Client: Which surface of the target, a haem-binding domain protein of the haemophore type from Mycobacteriaceae, does this nanobody cover? These are the sequences.

Target: MGSAFAGALAAAMLCGSAGTAAAAPAGCTAADLARVSASVATDTETYLTAHSDVNEFFTSLKTMPAEQVQSSVESYMDSHPQVHDDLKKIRQPRNDLQKRCNWSSDELPD

Starting nanobody: EVQLVESGGGLVQAGGSLRLSCVASGITISNLVMAWYRQPPGNERDWVATIYLSVTHYADSVKGRFTVSRDNAKNTLYLQMNSLEPEDTATYYCWDADNDIWGQGTLVTVSS

The two are predicted to dock like this:
């Protein structure tokens, strides 16, 4: 991925030179975002397969308008705090990359 | 041939109740994501309710008043409508979202 990302430029400016080994284990390229996103998707699939009630809930949303999906997910997570926590933990590596690399979106450009 | 046929619509007074049926033939609906939509006169279709296995969802405007259910032995989807309001006036459609098949609709008219 050779495209220039404005977010990657901003993150590179903030990183400084000669960091500690613990501070920079992964890069901030579009390929890095894609790799972490794929790992999160795999872990999500594993979770849903192991928790059929959660899988059934999310499957049921596919016919609903986007506004209703958002409100339904919020209500579900409020009544299922362990599921909320579990999914938050699964998504954390992508969220961490987004913050560290100053991504403005969690989606790659088309 | 796959068909969904709605019935149970009609004229009802505000505050009244109706039960709509959607009989499916040519497919088994027990494991499908099924939905009810409605089209008020002169408007676009609006989502009403969804059922998948034991999970149900409702539009805010009908929550607490409408109940979607399924009888697998009869291969039939239901919509129980209570405390009807004039704003519920619409043609109601059942939808097999997995195969993109719609019924022909049943008209519900709620008079004030």
């Amino acid at each position: 991925m050779g495209s220039a990302f404005a977010g990657a430029l901003a993150a590179a400016m903030l990183c400084g030179s000669a960091g500690t080994a613990a501070a920079a284990p992964a890069g901030c390229t579009a390929a890095d975002l894609a790799r972490v996103s794929a790992s999160v998707a795999t872990d999500t699939e594993t979770y849903l397969t192991a928790h059929s009630d959660v899988n059934e809930f999310f499957t049921s949303l596919k016919t609903m308008p986007a506004e209703q999906v958002q409100s339904s997910v919020e209500s579900y997570m409020d009544s299922h705090p362990q599921v909320h926590d579990d999914l938050k933990k699964i998504r954390q590596p992508r969220n961490d990359l987004q913050k560290r690399c100053n991504w403005s979106s969690d989606e790659l450009p088309d | 041939e796959v068909q969904l046929v709605e019935s149970g619509g009609g004229l009802v007074q505000a505050g009244g109740s109706l039960r709509l049926s959607c009989v499916a033939s040519g497919i088994t609906i027990s494991n499908l994501v099924m939905a009810w939509y409605r089209q008020p006169p002169g408007n676009e279709r609006d989502w009403v309710a969804t059922i998948y296995l034991s999970v149900t969802h409702y539009a805010d405007s009908v929550k607490g008043r409408f109940t979607v259910s399924r009888d697998n032995a009869k291969n039939t989807l239901y919509l129980q409508m209570n405390s009807l309001e004039p704003e519920d006036t619409a043609t109601y459609y059942c939808w097999d979202a997995d195969n993109d098949i719609w019924g022909q609709g049943t008209l519900v008219t709620v008079s004030s």

Consultant: It covers a helical stretch of the target bearing E56, F57, T59, S60 and K62, the following loop of T63, M64 and P65, and Q68 in the next helix. Numbering is sequential along each chain, with no antibody scheme. Every structure and outcome here is computed, and none reflects a measured affinity.

Client: The first candidate makes Y52L in the binder's CDR2 and A97Q in CDR3. Y52 rests against the target's E56, T59 and S60, and A97 against T63. What happens?

Consultant: It is predicted to bind worse than the start. No reliable pose emerges, so there are no new contacts to read. Leucine may cover the helix less well than a ring, or glutamine may crowd T63.

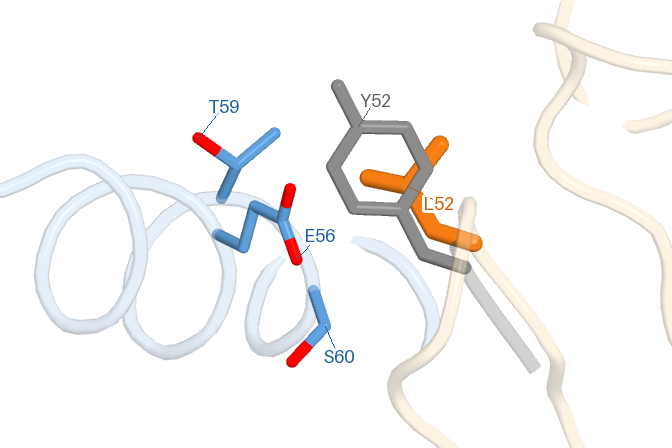
Y52L beside the target's E56, T59 and S60, with the old side chain gray, the new one orange and target residues blue. Here and below, any dashes link polar atoms that lie close in one sampled model; the text goes by what most predictions agree on, which may be fewer bonds.

Client: What about Y52F with V33I? In CDR1, V33 touches the target's K62 and T63.

Consultant: Predicted binding is reduced, and the placement is uncertain. Both edits are conservative, removing a hydroxyl and adding a carbon, and I cannot tell which matters.

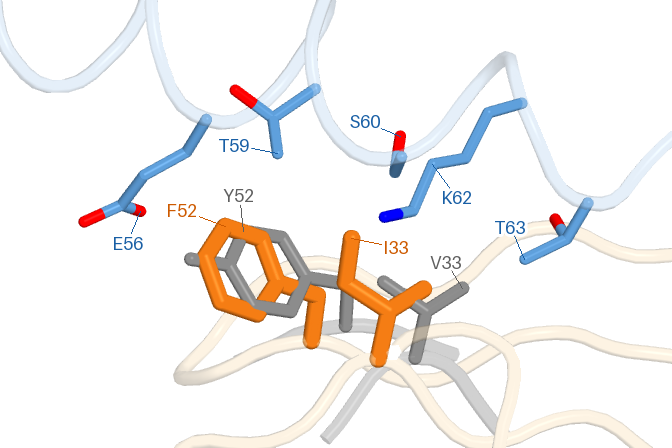
V33I and Y52F with the target's E56, T59, S60, K62 and T63.

Client: Suppose V33H comes with H57N. The binder's H57, in CDR2, hydrogen-bonds to the target's S60 and lies against F57 and M64.

Consultant: That candidate is predicted to bind worse, with no dependable pose. Asparagine can hydrogen-bond, but it lacks the ring that may suit those two hydrophobic neighbours. The bulkier residue at 33 could also be responsible.

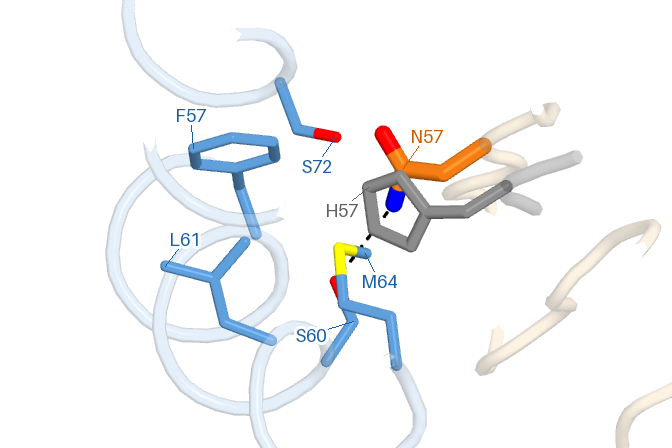
H57N near the target's F57, S60, L61, M64 and S72.

Client: And H57Y with A59L? That swaps the same histidine for another ring, while the binder's A59 has no lasting target contact.

Consultant: Predicted binding falls, and the pose is unresolved. Tyrosine's hydroxyl reaches farther than histidine's nitrogens and might miss S60, though A59L is not tested separately.

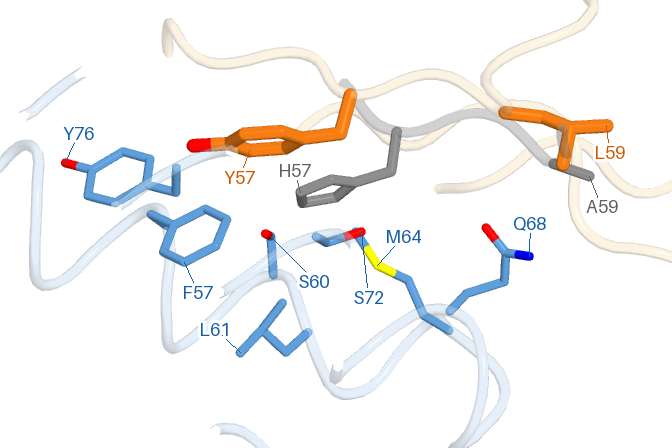
H57Y and A59L with target residues including F57, S60, M64 and Q68.

Client: How does Y52R fare alone? It puts a positive charge where tyrosine meets the target's E56, T59 and S60.

Consultant: It is predicted to bind worse, with no trustworthy pose. A nearby glutamate does not guarantee a salt bridge, and the flat ring probably fits the helix better than a flexible chain. The start remains the best design so far.

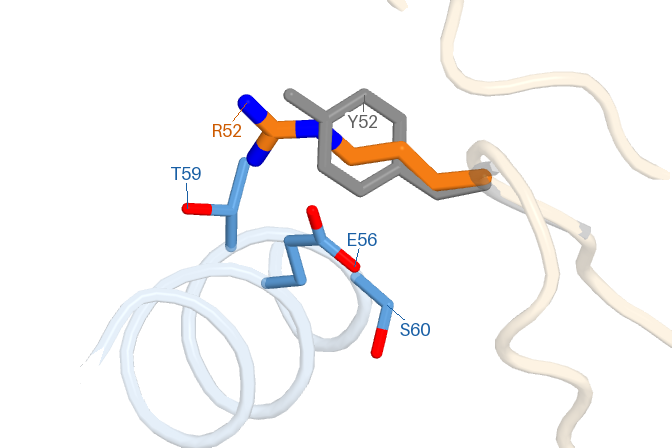
Y52R laid onto the earlier design's pose, beside the target's E56, T59 and S60.

Client: Next is L53R in CDR2 with A97S. L53 touches the target's E56, and A97 touches T63.

Consultant: Predicted binding is improved, and both edits carry forward into the best design so far. R53 still lies against E56 and adds a salt bridge to it, while S97 only grazes K62 and T63. The charge pair is the likelier cause, though the edits arrive together.

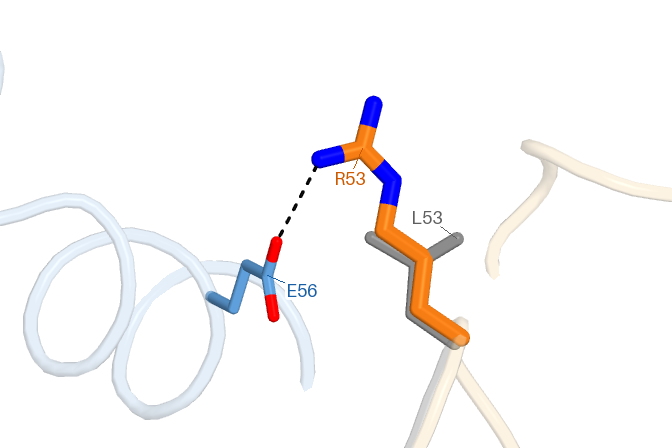
L53R beside the target's E56.

Client: On that background, what do T50S and H57K do? T50, in CDR2, touches and hydrogen-bonds to the target's T63, and H57 still meets F57, S60 and M64.

Consultant: Predicted binding drops sharply, and no convincing pose remains. Serine keeps a hydroxyl, whereas lysine replaces a ring with a charged chain beside hydrophobic residues. I suspect H57K, but the pair cannot prove it.

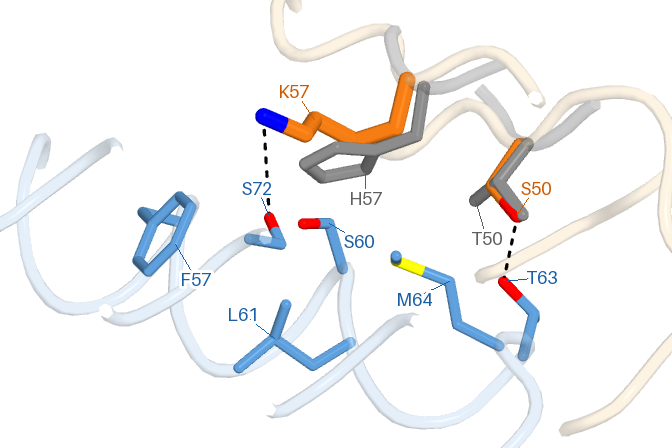
H57K and T50S with target residues including F57, S60, T63 and M64.

Client: Consider V33L with Y52W. V33 now touches the target's T59, S60, K62 and T63, and Y52 covers E56, T59 and S60.

Consultant: This one is predicted to bind far worse, and its placement is unreliable. Two larger side chains facing the same stretch of helix may crowd it.

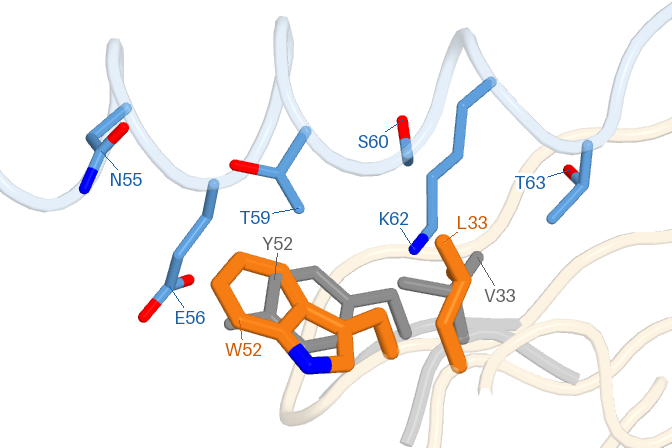
V33L and Y52W with target residues including E56, T59, S60, K62 and T63.

Client: What if that same tyrosine edit, Y52W, is paired with D98W? The binder's D98, in CDR3, forms a salt bridge with the target's K62.

Consultant: Again there is a large reduction in predicted binding, without a settled pose. Tryptophan cannot supply the charge that pairs with K62, and W52 may be too bulky. Either could explain it.

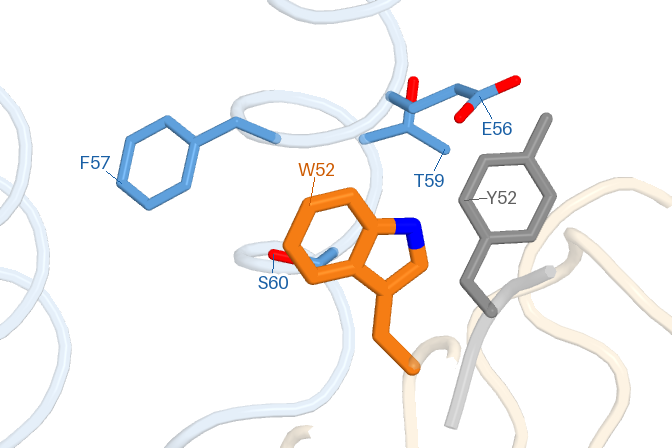
Y52W beside the target's E56, F57, T59 and S60.

Client: S97D with D98M shifts the acid back one position. S97 only brushes the target's K62 and T63, while D98 holds the salt bridge.

Consultant: The candidate is predicted to bind much worse, and its pose is in doubt. Net charge is preserved, so the acid's exact position may matter.

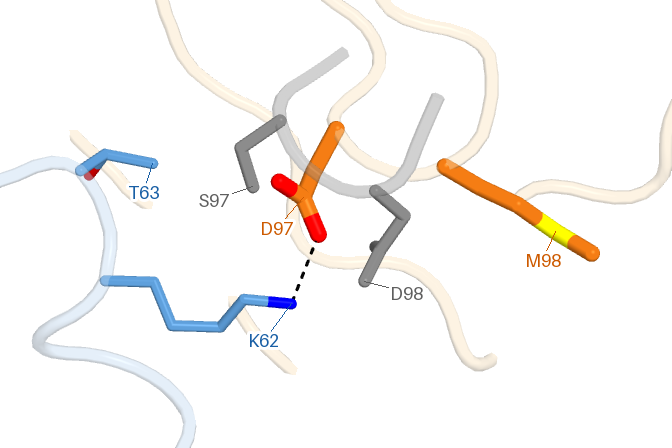
S97D and D98M with the target's K62 and T63.

Client: And V33N by itself? That valine sits against the target's T59, S60, K62 and T63.

Consultant: It is predicted to bind better and becomes the best design so far. N33 keeps touching K62 and T63 and gains a hydrogen bond to the backbone of T59. A compact amide seems to satisfy a polar group that valine can only cover. As the sole edit, it earns the credit.

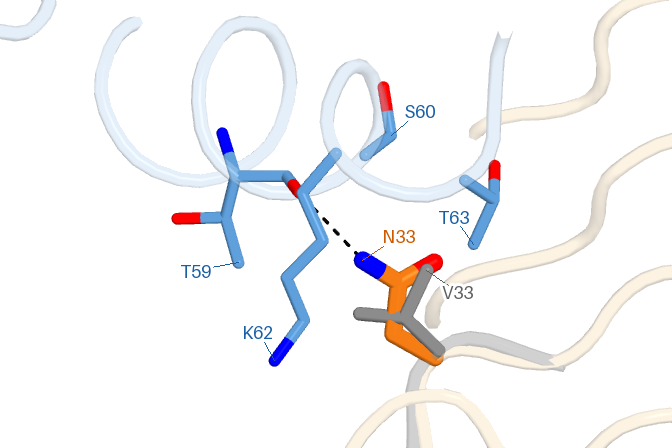
V33N with the target's T59, S60, K62 and T63.

Client: With N33 in place, take T50N and S97T. T50 touches and hydrogen-bonds to the target's T63, and S97 skims K62 and T63.

Consultant: Predicted binding is reduced. N50 bonds to the backbone of S60 in place of T63, T97 leans on T63, and H57 gains packing against S60. Those additions may not repay the lost hydrogen bond to T63.

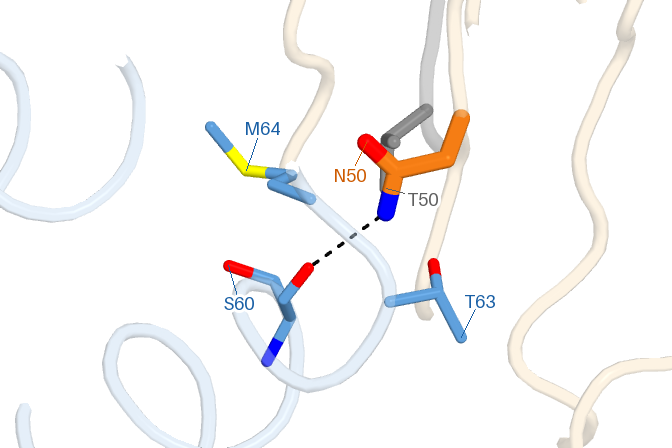
T50N with the target's S60, T63 and M64.

Client: How about R53V with S97D? R53 has the salt bridge to the target's E56, and S97 is just within reach of K62 and T63.

Consultant: It is predicted to bind worse. V53 touches E56 without pairing with its charge, while D97 contacts K62 and T63 and forms its own salt bridge to K62. That lysine already has D98 as a partner, so a second acid may be worth less than the bridge to E56.

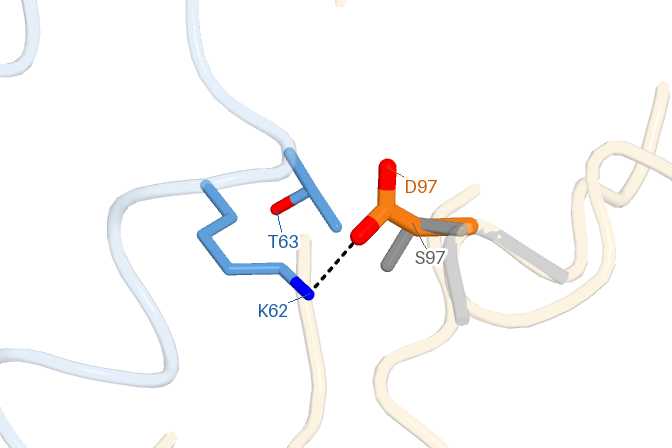
S97D beside the target's K62 and T63.

Client: What does W95Y do alone? W95, in CDR3, lies against the target's T63.

Consultant: It lowers predicted binding. Y95 still touches T63, but T50 stops packing against it, and H57 picks up packing on S60. The larger tryptophan ring may help seat T63 among its binder neighbours.

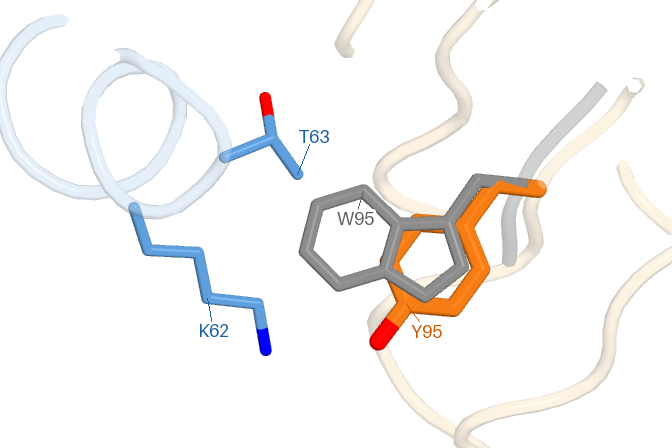
W95Y beside the target's K62 and T63.

Client: Now T50S with V55W, both in CDR2. T50 touches and hydrogen-bonds to the target's T63, and V55 contacts E56 and S60.

Consultant: Predicted binding improves, and the best design so far takes on both edits. S50 keeps the hydrogen bond but gives up the packing. W55 spans E56, F57, S60 and Y76, and H57 also settles against S60. Reaching the target's two aromatic residues plausibly drives the gain, though no candidate isolates it. Serine at 50 is tolerated here, which adds to my earlier suspicion of H57K.

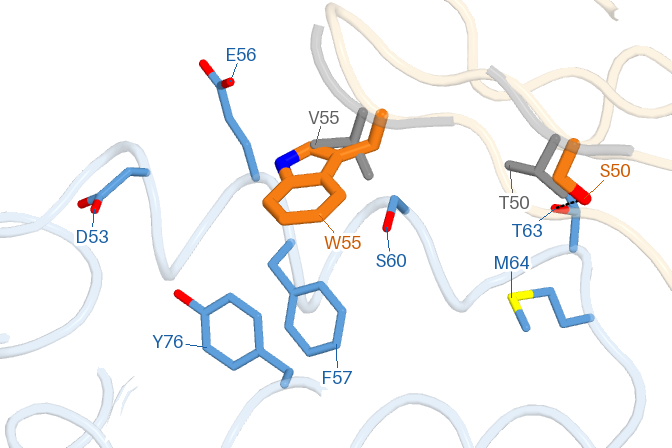
V55W and T50S with target residues including E56, F57, S60, T63 and Y76.

Client: What follows from N33H with S50T? N33 bonds to the backbone of the target's T59 and touches K62, and S50 bonds to T63.

Consultant: Predicted binding is greatly reduced. H33 lies against S60 and K62 and bonds to their backbones instead. T50 has no bond to T63 and only grazes S60 and M64. The binder's A35 loses T63, and H57 gains contact with L61. Since threonine at 50 bonds to T63 in earlier designs, I infer that the larger histidine shifts the fit.

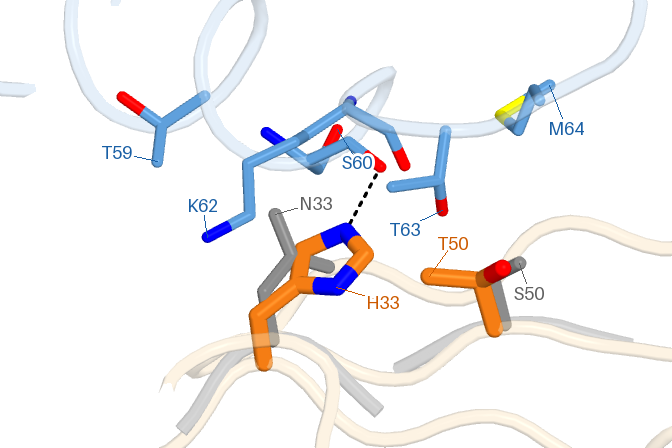
N33H and S50T with the target's T59, S60, K62, T63 and M64.

Client: And Y52F with S97I? Y52 covers the target's E56, T59 and S60, and S97 hardly touches K62 and T63.

Consultant: That is predicted to bind worse. F52 keeps all three contacts, and I97 adds packing on K62 and T63, so the contacts do not explain the loss.

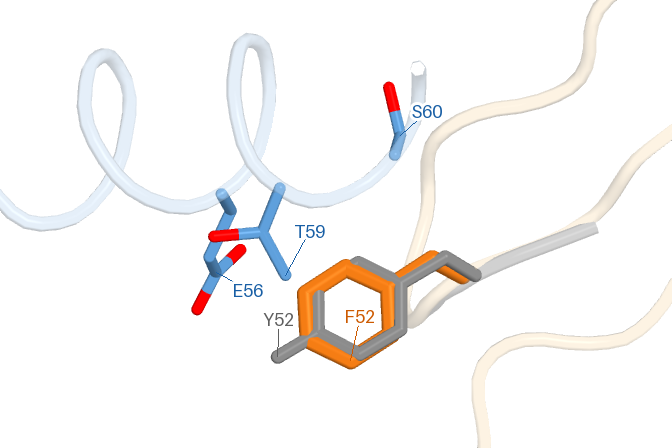
Y52F beside the target's E56, T59 and S60.

Client: Which design comes out best overall?

Consultant: The one carrying V33N, T50S, L53R, V55W and A97S. It is predicted to bind far better than the start, although its modelled interface is only moderately confident.

Final nanobody: EVQLVESGGGLVQAGGSLRLSCVASGITISNLNMAWYRQPPGNERDWVASIYRSWTHYADSVKGRFTVSRDNAKNTLYLQMNSLEPEDTATYYCWDSDNDIWGQGTLVTVSS

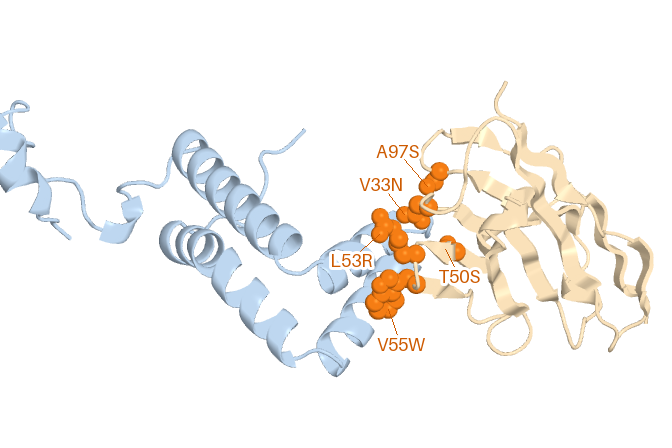
The whole final complex, with the target pale blue, the binder pale orange and side chains that differ from the start as orange spheres.

Client: So what does this target want from a binder?

Consultant: The predictions favor a close fit around the target's T63, with a small hydroxyl side chain at binder position 50, a backbone hydrogen bond from framework Y37, and packing from A35 and W95. Framework W47 covers the target's M64, P65 and Q68, though neither framework residue is varied.

Along the helix, they favor opposite charges, with the binder's R53 at E56 and D98 at K62, and a compact amide at 33 for the backbone of T59. Rings cover the rest: Y52 over E56, T59 and S60, W55 reaching F57 and Y76, and H57 against S60 and M64. Position 97 does best here as a small serine.

They argue against replacing the binder's Y52 or H57, shrinking W95, putting bulk at 33, or giving up either salt bridge. Much of that rests on paired edits, and only V33N, Y52R and W95Y are judged alone.